The target is an M48 family metallopeptidase from Streptomycetaceae, or possibly one domain of it.

Target sequence: MALAGGRLRLRRDRGSSAAGELVAWYAERGRQWLPRRVGPWAERLASPPVDLVVRPLGYRWGSCSDRGALNIHWAVMQLPAALVDYVLVHELAHLREPNHSPAFWRLVGRVLPDYESRRARLDEWGARVWLPGEAGSADGAAGG

Starting nanobody, numbered sequentially along the chain: EVQLVESGGGLVQAGGSLRLSCVASGITELSLVMAWYRQPPGNERDWVATILGDITGYADSVKGRFTVSRDNAKNTLYLQMNSLEPEDTATYYCWDFVLDIWGQGTLVTVSS

Modelled complex:
């Protein structure tokens, strides 16, 4: 389970088959890295999640389930770490504040005083993120 | 444009050490996933090391002797190479996995 880059370099030259392998690679690396990253943030927010699931989420970087699990899009692995941290903090905050109320943003701001800058940068990075095949990976569900 | 520039290569005696640097320009932060590759003379590029955030992985031939690290504040990836052997002679390349961009390479020659 070591990180091995050689085979993944070749996948960027392939069609839809190589795309599926790259998605799987990002998802598996996310399952390895994201739980380690989320722990300290959950502690600071006093907001422990039940679980962290790495999966496709269409247009959304993350979501928080009714049962308290975090769902994180595998594509976050293409973001700089500081923006991944923002996504994690955002979803952890939903464990305490389900809506994007002033209370929600005060909670986020307590641990990430620069969250507005991170949010703006995340919007810009959205245009750079690779997602597989235009057909079938449609982005019909607006965020919310 | 994003560019990667390697440095720190040179001639070194077997058993010696070198530290390679890879400086990224044109971006504000290093990509989450970065790697080192090497191309021995007359051979193909071989994987050396990968870093994902703070998680590292190494090829068996360098494990225990090489250490990859990063300094995000300086947009720099490092490869510390210890206990160098003649078989480590190669051009070393920095690779940004996310952006799929390679540096120009830096030559390391290990003499016996």
């Amino acid at each position: 389970m070591a990180l091995a880059g050689g085979r993944l370099r070749l996948r960027r030259d392939r069609g839809s088959s190589a795309a599926g392998e790259l998605v799987a690679w990002y998802a598996e690396r996310g399952r390895q890295w994201l739980p380690r990253r989320v722990g300290p943030w959950a502690e600071r927010l006093a907001s422990p999640p039940v679980d962290l699931v790495v999966r496709p989420l269409g247009y959304r970087w993350g979501s928080c389930s009714d049962r308290g699990a975090l769902n994180i899009h595998w594509a976050v692995m293409q973001l700089p770490a500081a923006l991944v941290d923002y996504v994690l903090v955002h979803e952890l905050a939903h464990l305490r504040e389900p809506n994007h109320s002033p209370a929600f943003w005060r909670l986020v701001g307590r641990v990430l005083p620069d969250y507005e800058s991170r949010r703006a940068r995340l919007d810009e990075w959205g245009a750079r993120v690779w997602l597989p095949g235009e057909a079938g990976s449609a982005d019909g569900a607006a965020g919310g | 444009e994003v560019q990667l520039v390697e440095s720190g290569g040179g001639l070194v005696q077997a058993g010696g050490s070198l530290r390679l640097s890879c400086v990224a320009s044109g971006i504000t932060e290093l990509s989450l996933v970065m790697a080192w590759y090497r191309q021995p003379p007359g051979n193909e590029r071989d994987w050396v090391a990968t870093i994902l955030g703070d998680i590292t992985g190494y090829a068996d031939s360098v494990k225990g002797r090489f250490t990859v690290s990063r300094d995000n504040a300086k947009n720099t990836l490092y490869l510390q190479m210890n206990s160098l052997e003649p078989e480590d002679t190669a051009t070393y390349y920095c690779w940004d996995f996310v952006l799929d961009i390679w540096g120009q390479g830096t030559l390391v020659t290990v003499s016996s």

All structures and outcomes here come from a predictive model, and none has been tested by experiment.

The first mutant, E29L in the binder's CDR1, ranks worse than the starting design. The original glutamate rests against target P80 and forms a salt bridge with target R121. With leucine, the model cannot place the nanobody with confidence. Leucine could supply a nonpolar surface for the proline but has no charge to offer the arginine, which is the likely cost.

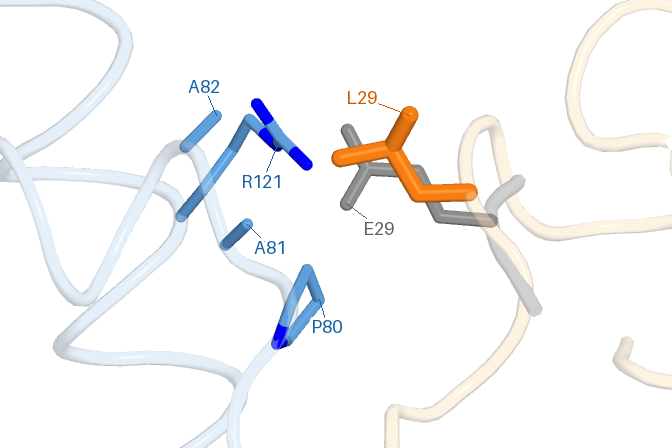
E29L near target P80, A81, A82 and R121, with the old side chain in gray, the new one in orange and target residues in blue. In every panel, a dashed line is a polar contact in that particular model; the text follows the consensus of the predictions, so the two can differ.

D54H, in CDR2, is predicted to be deleterious. In the starting design, the aspartate hydrogen-bonds to target W33 and pairs with target R36 on the same helix. The mutant has no reliable docking position. Histidine is larger and mostly uncharged at neutral pH, so it is probably a poor substitute beside the arginine.

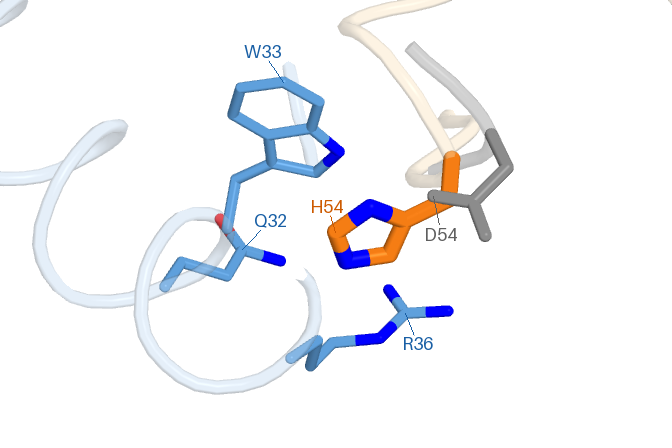
D54H overlaid on the earlier pose, with target Q32, W33 and R36.

The CDR1 substitution L32V ranks far worse. The leucine lies against target W33 and M77, and with valine the modelled complex becomes uncertain. Both side chains are hydrophobic, but valine is shorter and branches next to the backbone. This patch appears to need leucine's reach and shape as well as its nonpolar character.

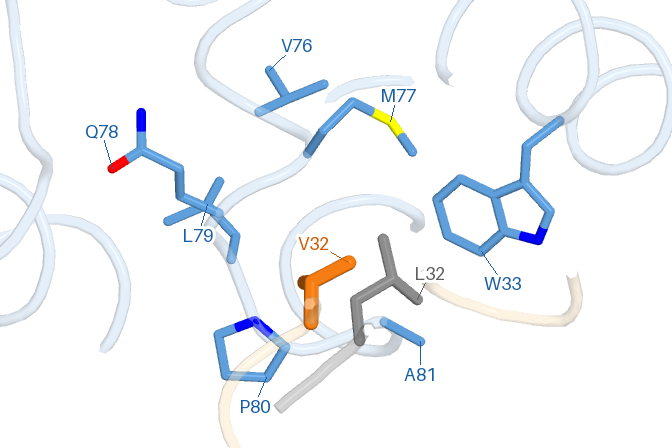
L32V with target W33 and the stretch from V76 to A81.

T50Y, in CDR2, is predicted to be neutral, and the starting design remains the running best. The threonine contacts target L3, whereas the tyrosine only grazes target R29. The nanobody shifts: its L52 gains contact with target W25, while its I55 leaves target R36 and its F97 leaves target W25. The larger ring seems to be accommodated through a trade of contacts, with no net gain.

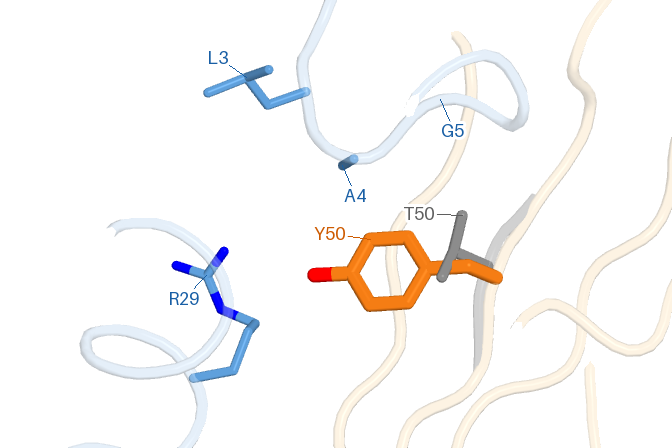
T50Y with target L3, A4, G5 and R29.

The predicted effect of V98F, in CDR3, is negative. The valine sits against target Q78, and the phenylalanine mutant has no dependable binding mode. A plausible reading is that the space beside Q78 suits a compact side chain and cannot readily take an aromatic ring.

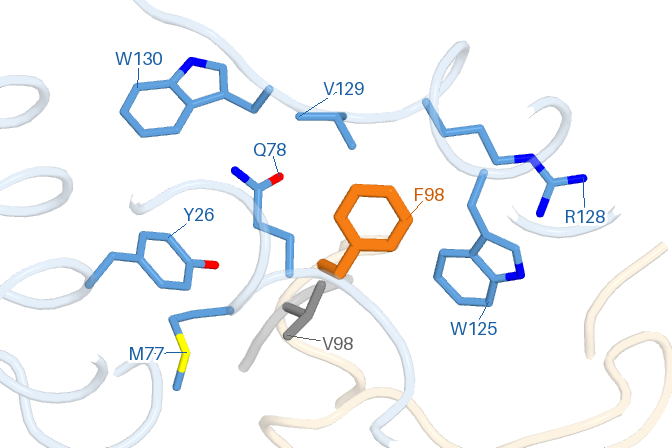
V98F with target Y26, M77, Q78, W125, R128 and W130.

F97I, also in CDR3, is predicted to diminish binding. The phenylalanine touches a hydrophobic cluster made of target L8, L22, W25 and Y26. With isoleucine, the model no longer settles on a clear arrangement. Isoleucine may cover that cluster less well than the flat ring while offering nothing in exchange.

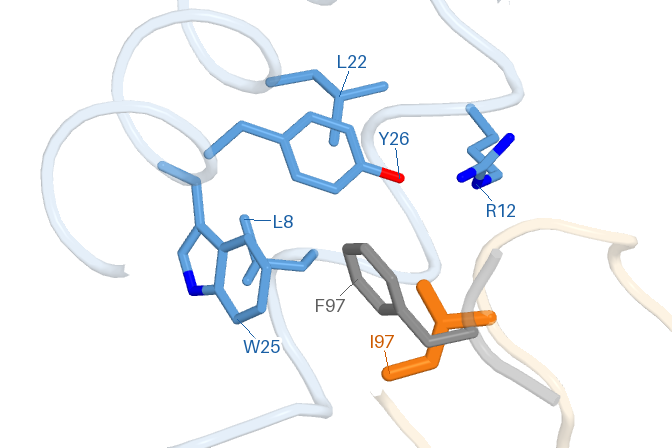
F97I overlaid on the earlier pose, with target L8, R12, L22, W25 and Y26.

T28D, in CDR1, ranks better and becomes the running best. The threonine has no consistent partner on the target, but the aspartate forms a salt bridge with target R121. The binder's neighboring E29 keeps its own bridge to that arginine and gains a hydrogen bond to the backbone of target A82. An arginine can engage more than one carboxylate, so the added acid probably helps secure this part of the loop.

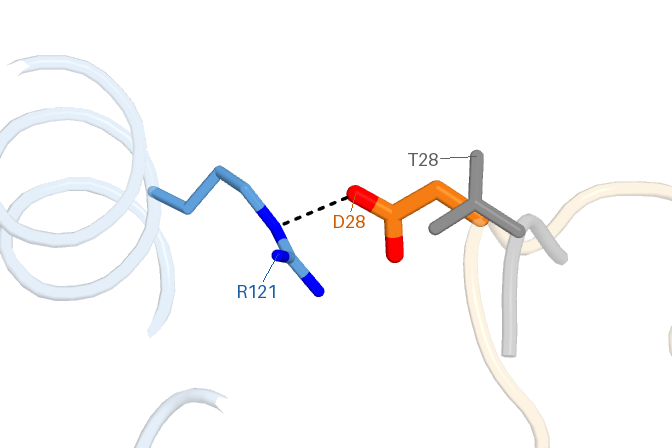
T28D with target R121.

With T28D carried forward, the CDR3 mutant D100Y is far less likely to bind, by the model. The aspartate only brushes target R9 and R12 in the running best, yet the tyrosine mutant cannot be docked convincingly. Such light contact does not explain so large an effect. Lost long-range attraction to the arginines and the bulk of the ring are both possible causes.

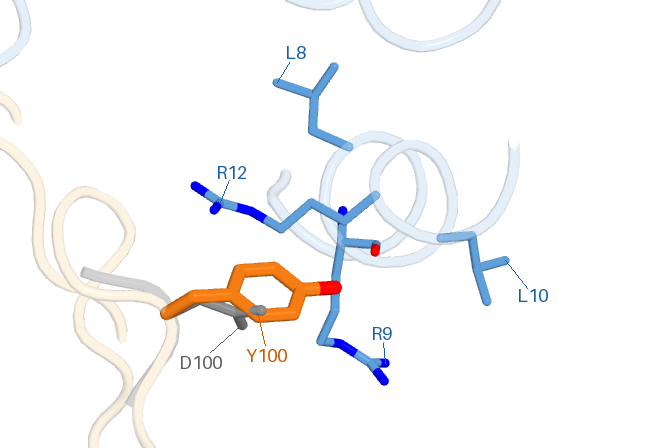
D100Y overlaid on the earlier pose, with target L8, R9, L10 and R12.

G53R, in CDR2, ranks far worse than the running best. The glycine just reaches target W33, and arginine leaves the nanobody's position unresolved. It brings a long, positive side chain toward a target helix that already carries several arginines. Crowding, repulsion or the loss of a backbone shape that glycine allows could each contribute.

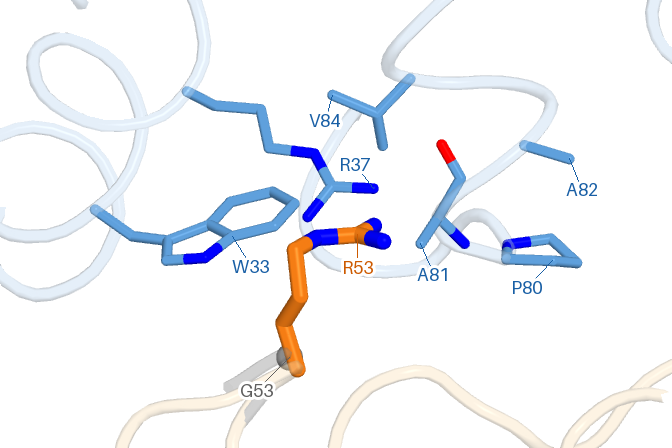
G53R overlaid on the earlier pose, with target W33, R37, P80, A81, A82 and V84.

E29T is predicted to be strongly deleterious. In the running best, this CDR1 glutamate contacts target P80, hydrogen-bonds to the backbone of A82 and pairs with R121. The threonine mutant yields no trustworthy complex, even with the binder's D28 available for the arginine. Since both a nonpolar and a small polar replacement rank lower, the position seems to need glutamate's combination of length and negative charge.

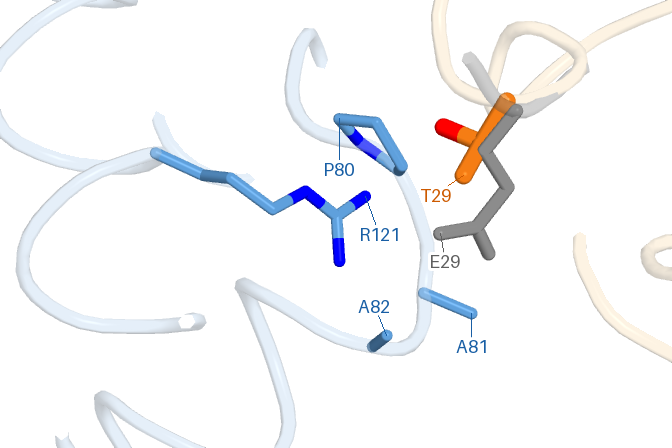
E29T overlaid on the earlier pose, with target P80, A81, A82 and R121.

The CDR3 substitution F97P ranks far better and joins T28D in the running best. Proline gives up the phenylalanine's hold on target L8, L22, W25 and Y26, and only skims target R7. The nanobody moves, and its L32 now contacts target L79 and forms a backbone-to-backbone hydrogen bond with it, while its framework W47 reaches target M1. Meanwhile, binder L52, D54 and I55 lose their contacts with target W33.

The gain therefore seems to come from the new seating of the nanobody, more than from anything proline touches. Proline restricts the backbone and may shape CDR3 to permit that seating. Isoleucine also removes the aromatic ring but imposes no comparable constraint, which could explain the opposite outcomes.

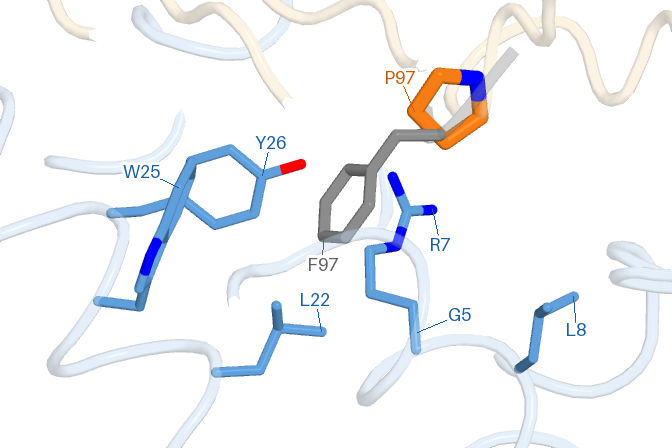
F97P with target G5, R7, L8, L22, W25 and Y26.

On this T28D/F97P background, V33A in CDR1 is predicted to diminish binding sharply. The valine presses against target W25, whereas alanine makes only faint contact with target Y26 and M77. Binder W47 also loses target M1. Trimming the side chain probably leaves a gap beside the tryptophan, in the hydrophobic middle of the interface.

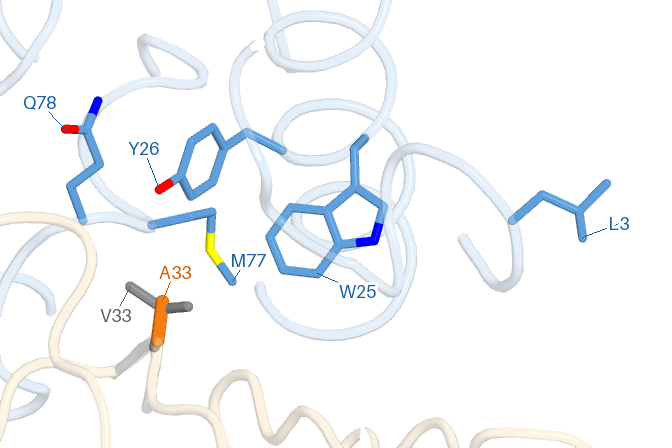
V33A with target L3, W25, Y26, M77 and Q78.

A35N, at the end of CDR1, has a large negative predicted effect. The alanine makes no persistent contact with the target, yet asparagine leaves the model unsure where the nanobody sits. No lost contact accounts for this. A larger, polar side chain may disturb the nanobody's own structure just beneath the binding surface.

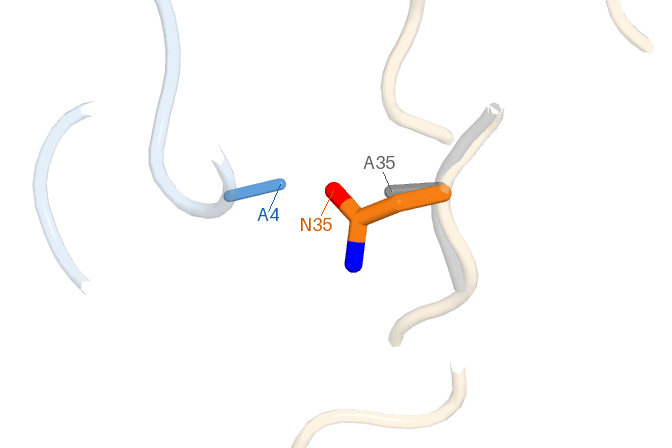
A35N overlaid on the earlier pose, with target A4.

L99G, in CDR3, ranks worse. The leucine lies along target W125 and R128, and glycine retains only a marginal contact with R128. Elsewhere, binder I27, D28 and L52 gain close contact with target W125, R121 and W33, respectively, while binder L32 loses its nonpolar contact with target L79 and binder W47 loses target M1 and G5. The gains apparently do not make up for the losses, and glycine may also loosen the loop.

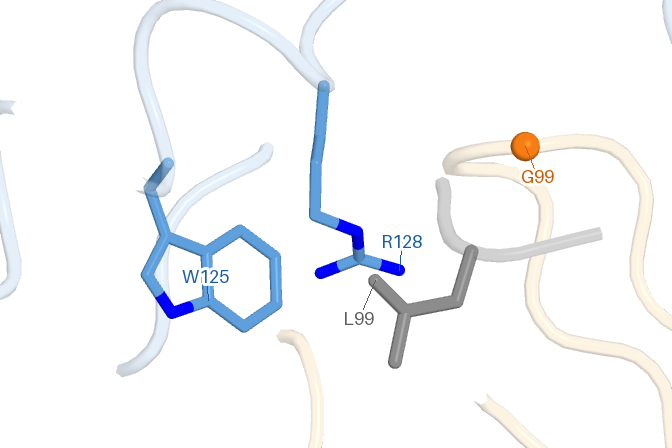
L99G with target W125 and R128.

S31T, in CDR1, is predicted to be beneficial and is kept, making T28D/S31T/F97P the running best. The serine sits loosely among target Q78, L79, P80 and W125, while the threonine makes firm contact with W125. Its extra methyl group probably fills a small space against the indole ring. The mutant comes out ahead even though binder L32 loses its nonpolar contact with target L79 and binder W47 loses target M1.

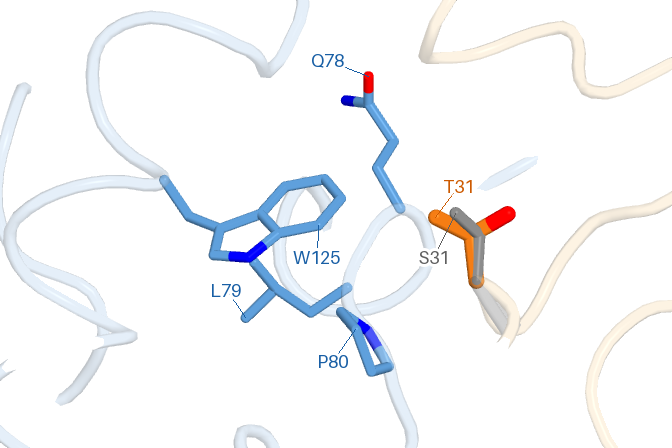
S31T with target Q78, L79, P80 and W125.

By the model, the CDR2 mutant G53V is much less likely to bind than the running best. Valine turns the glycine's glancing contact with target W33 into a close one, but binder I55 loses target Q32. An added hydrophobic contact is thus no guarantee of improvement. With arginine and valine both ranking far worse, the likeliest inference is that this position needs glycine's small size or backbone freedom.

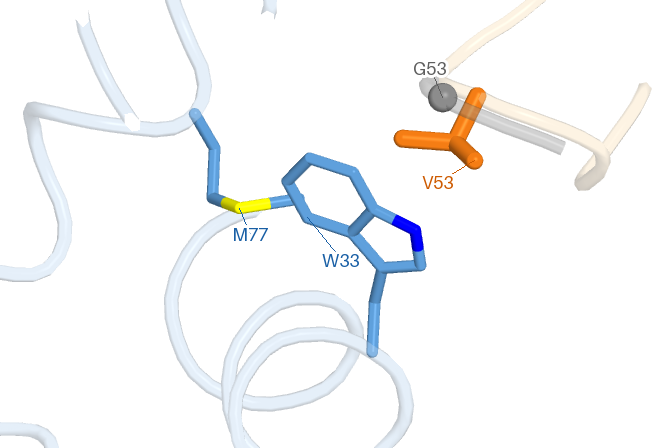
G53V with target W33 and M77.

The best design overall is T28D/S31T/F97P, which ranks far better than the starting nanobody and has a confidently predicted interface.

Its sequence: EVQLVESGGGLVQAGGSLRLSCVASGIDELTLVMAWYRQPPGNERDWVATILGDITGYADSVKGRFTVSRDNAKNTLYLQMNSLEPEDTATYYCWDPVLDIWGQGTLVTVSS

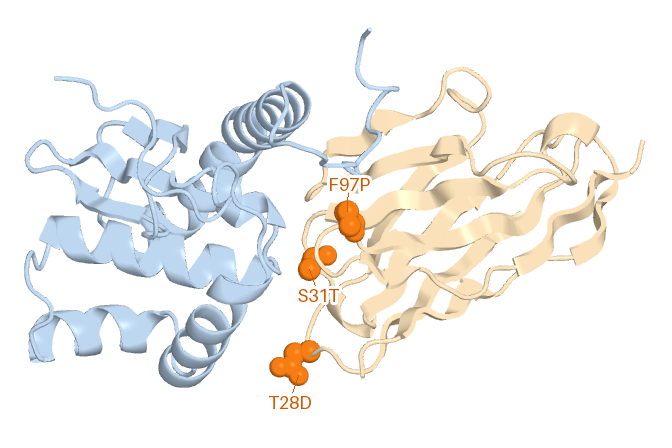
The final complex, with the target in pale blue, the binder in pale orange and the side chains that differ from the start as orange spheres.

For this target, the predictions favor a closely fitted hydrophobic center. Binder L32 covers target W33, M77 and A81 and makes a backbone hydrogen bond with L79, while binder V33 meets target W25. Shortening either side chain is heavily penalized. Binder L52 spans target W25, Y26, R29 and M77, though no substitution tests its importance.

Around that center, the model favors acidic side chains facing the target's arginines: binder D28 and E29 at R121, and binder D54 at R36. E29 also hydrogen-bonds to the backbone of target A81 and A82. Binder D100 is best retained too, although the reason is less clear. Target W125 is best served by threonine at binder position 31 and leucine at 99, and target Q78 by the compact valine at 98. At binder position 97, proline is preferred, apparently for the pose it allows, and it contacts target L8 in the final design.

The predictions argue against removing the binder's acids, trimming its hydrophobic contacts, or adding bulk at A35, G53 or V98. Tyrosine at binder position 50 is tolerated in the starting design but brings no advantage. Positions with little or no target contact deserve particular care, since they give both the gains at 28 and 31 and the steep losses at 35, 53 and 100.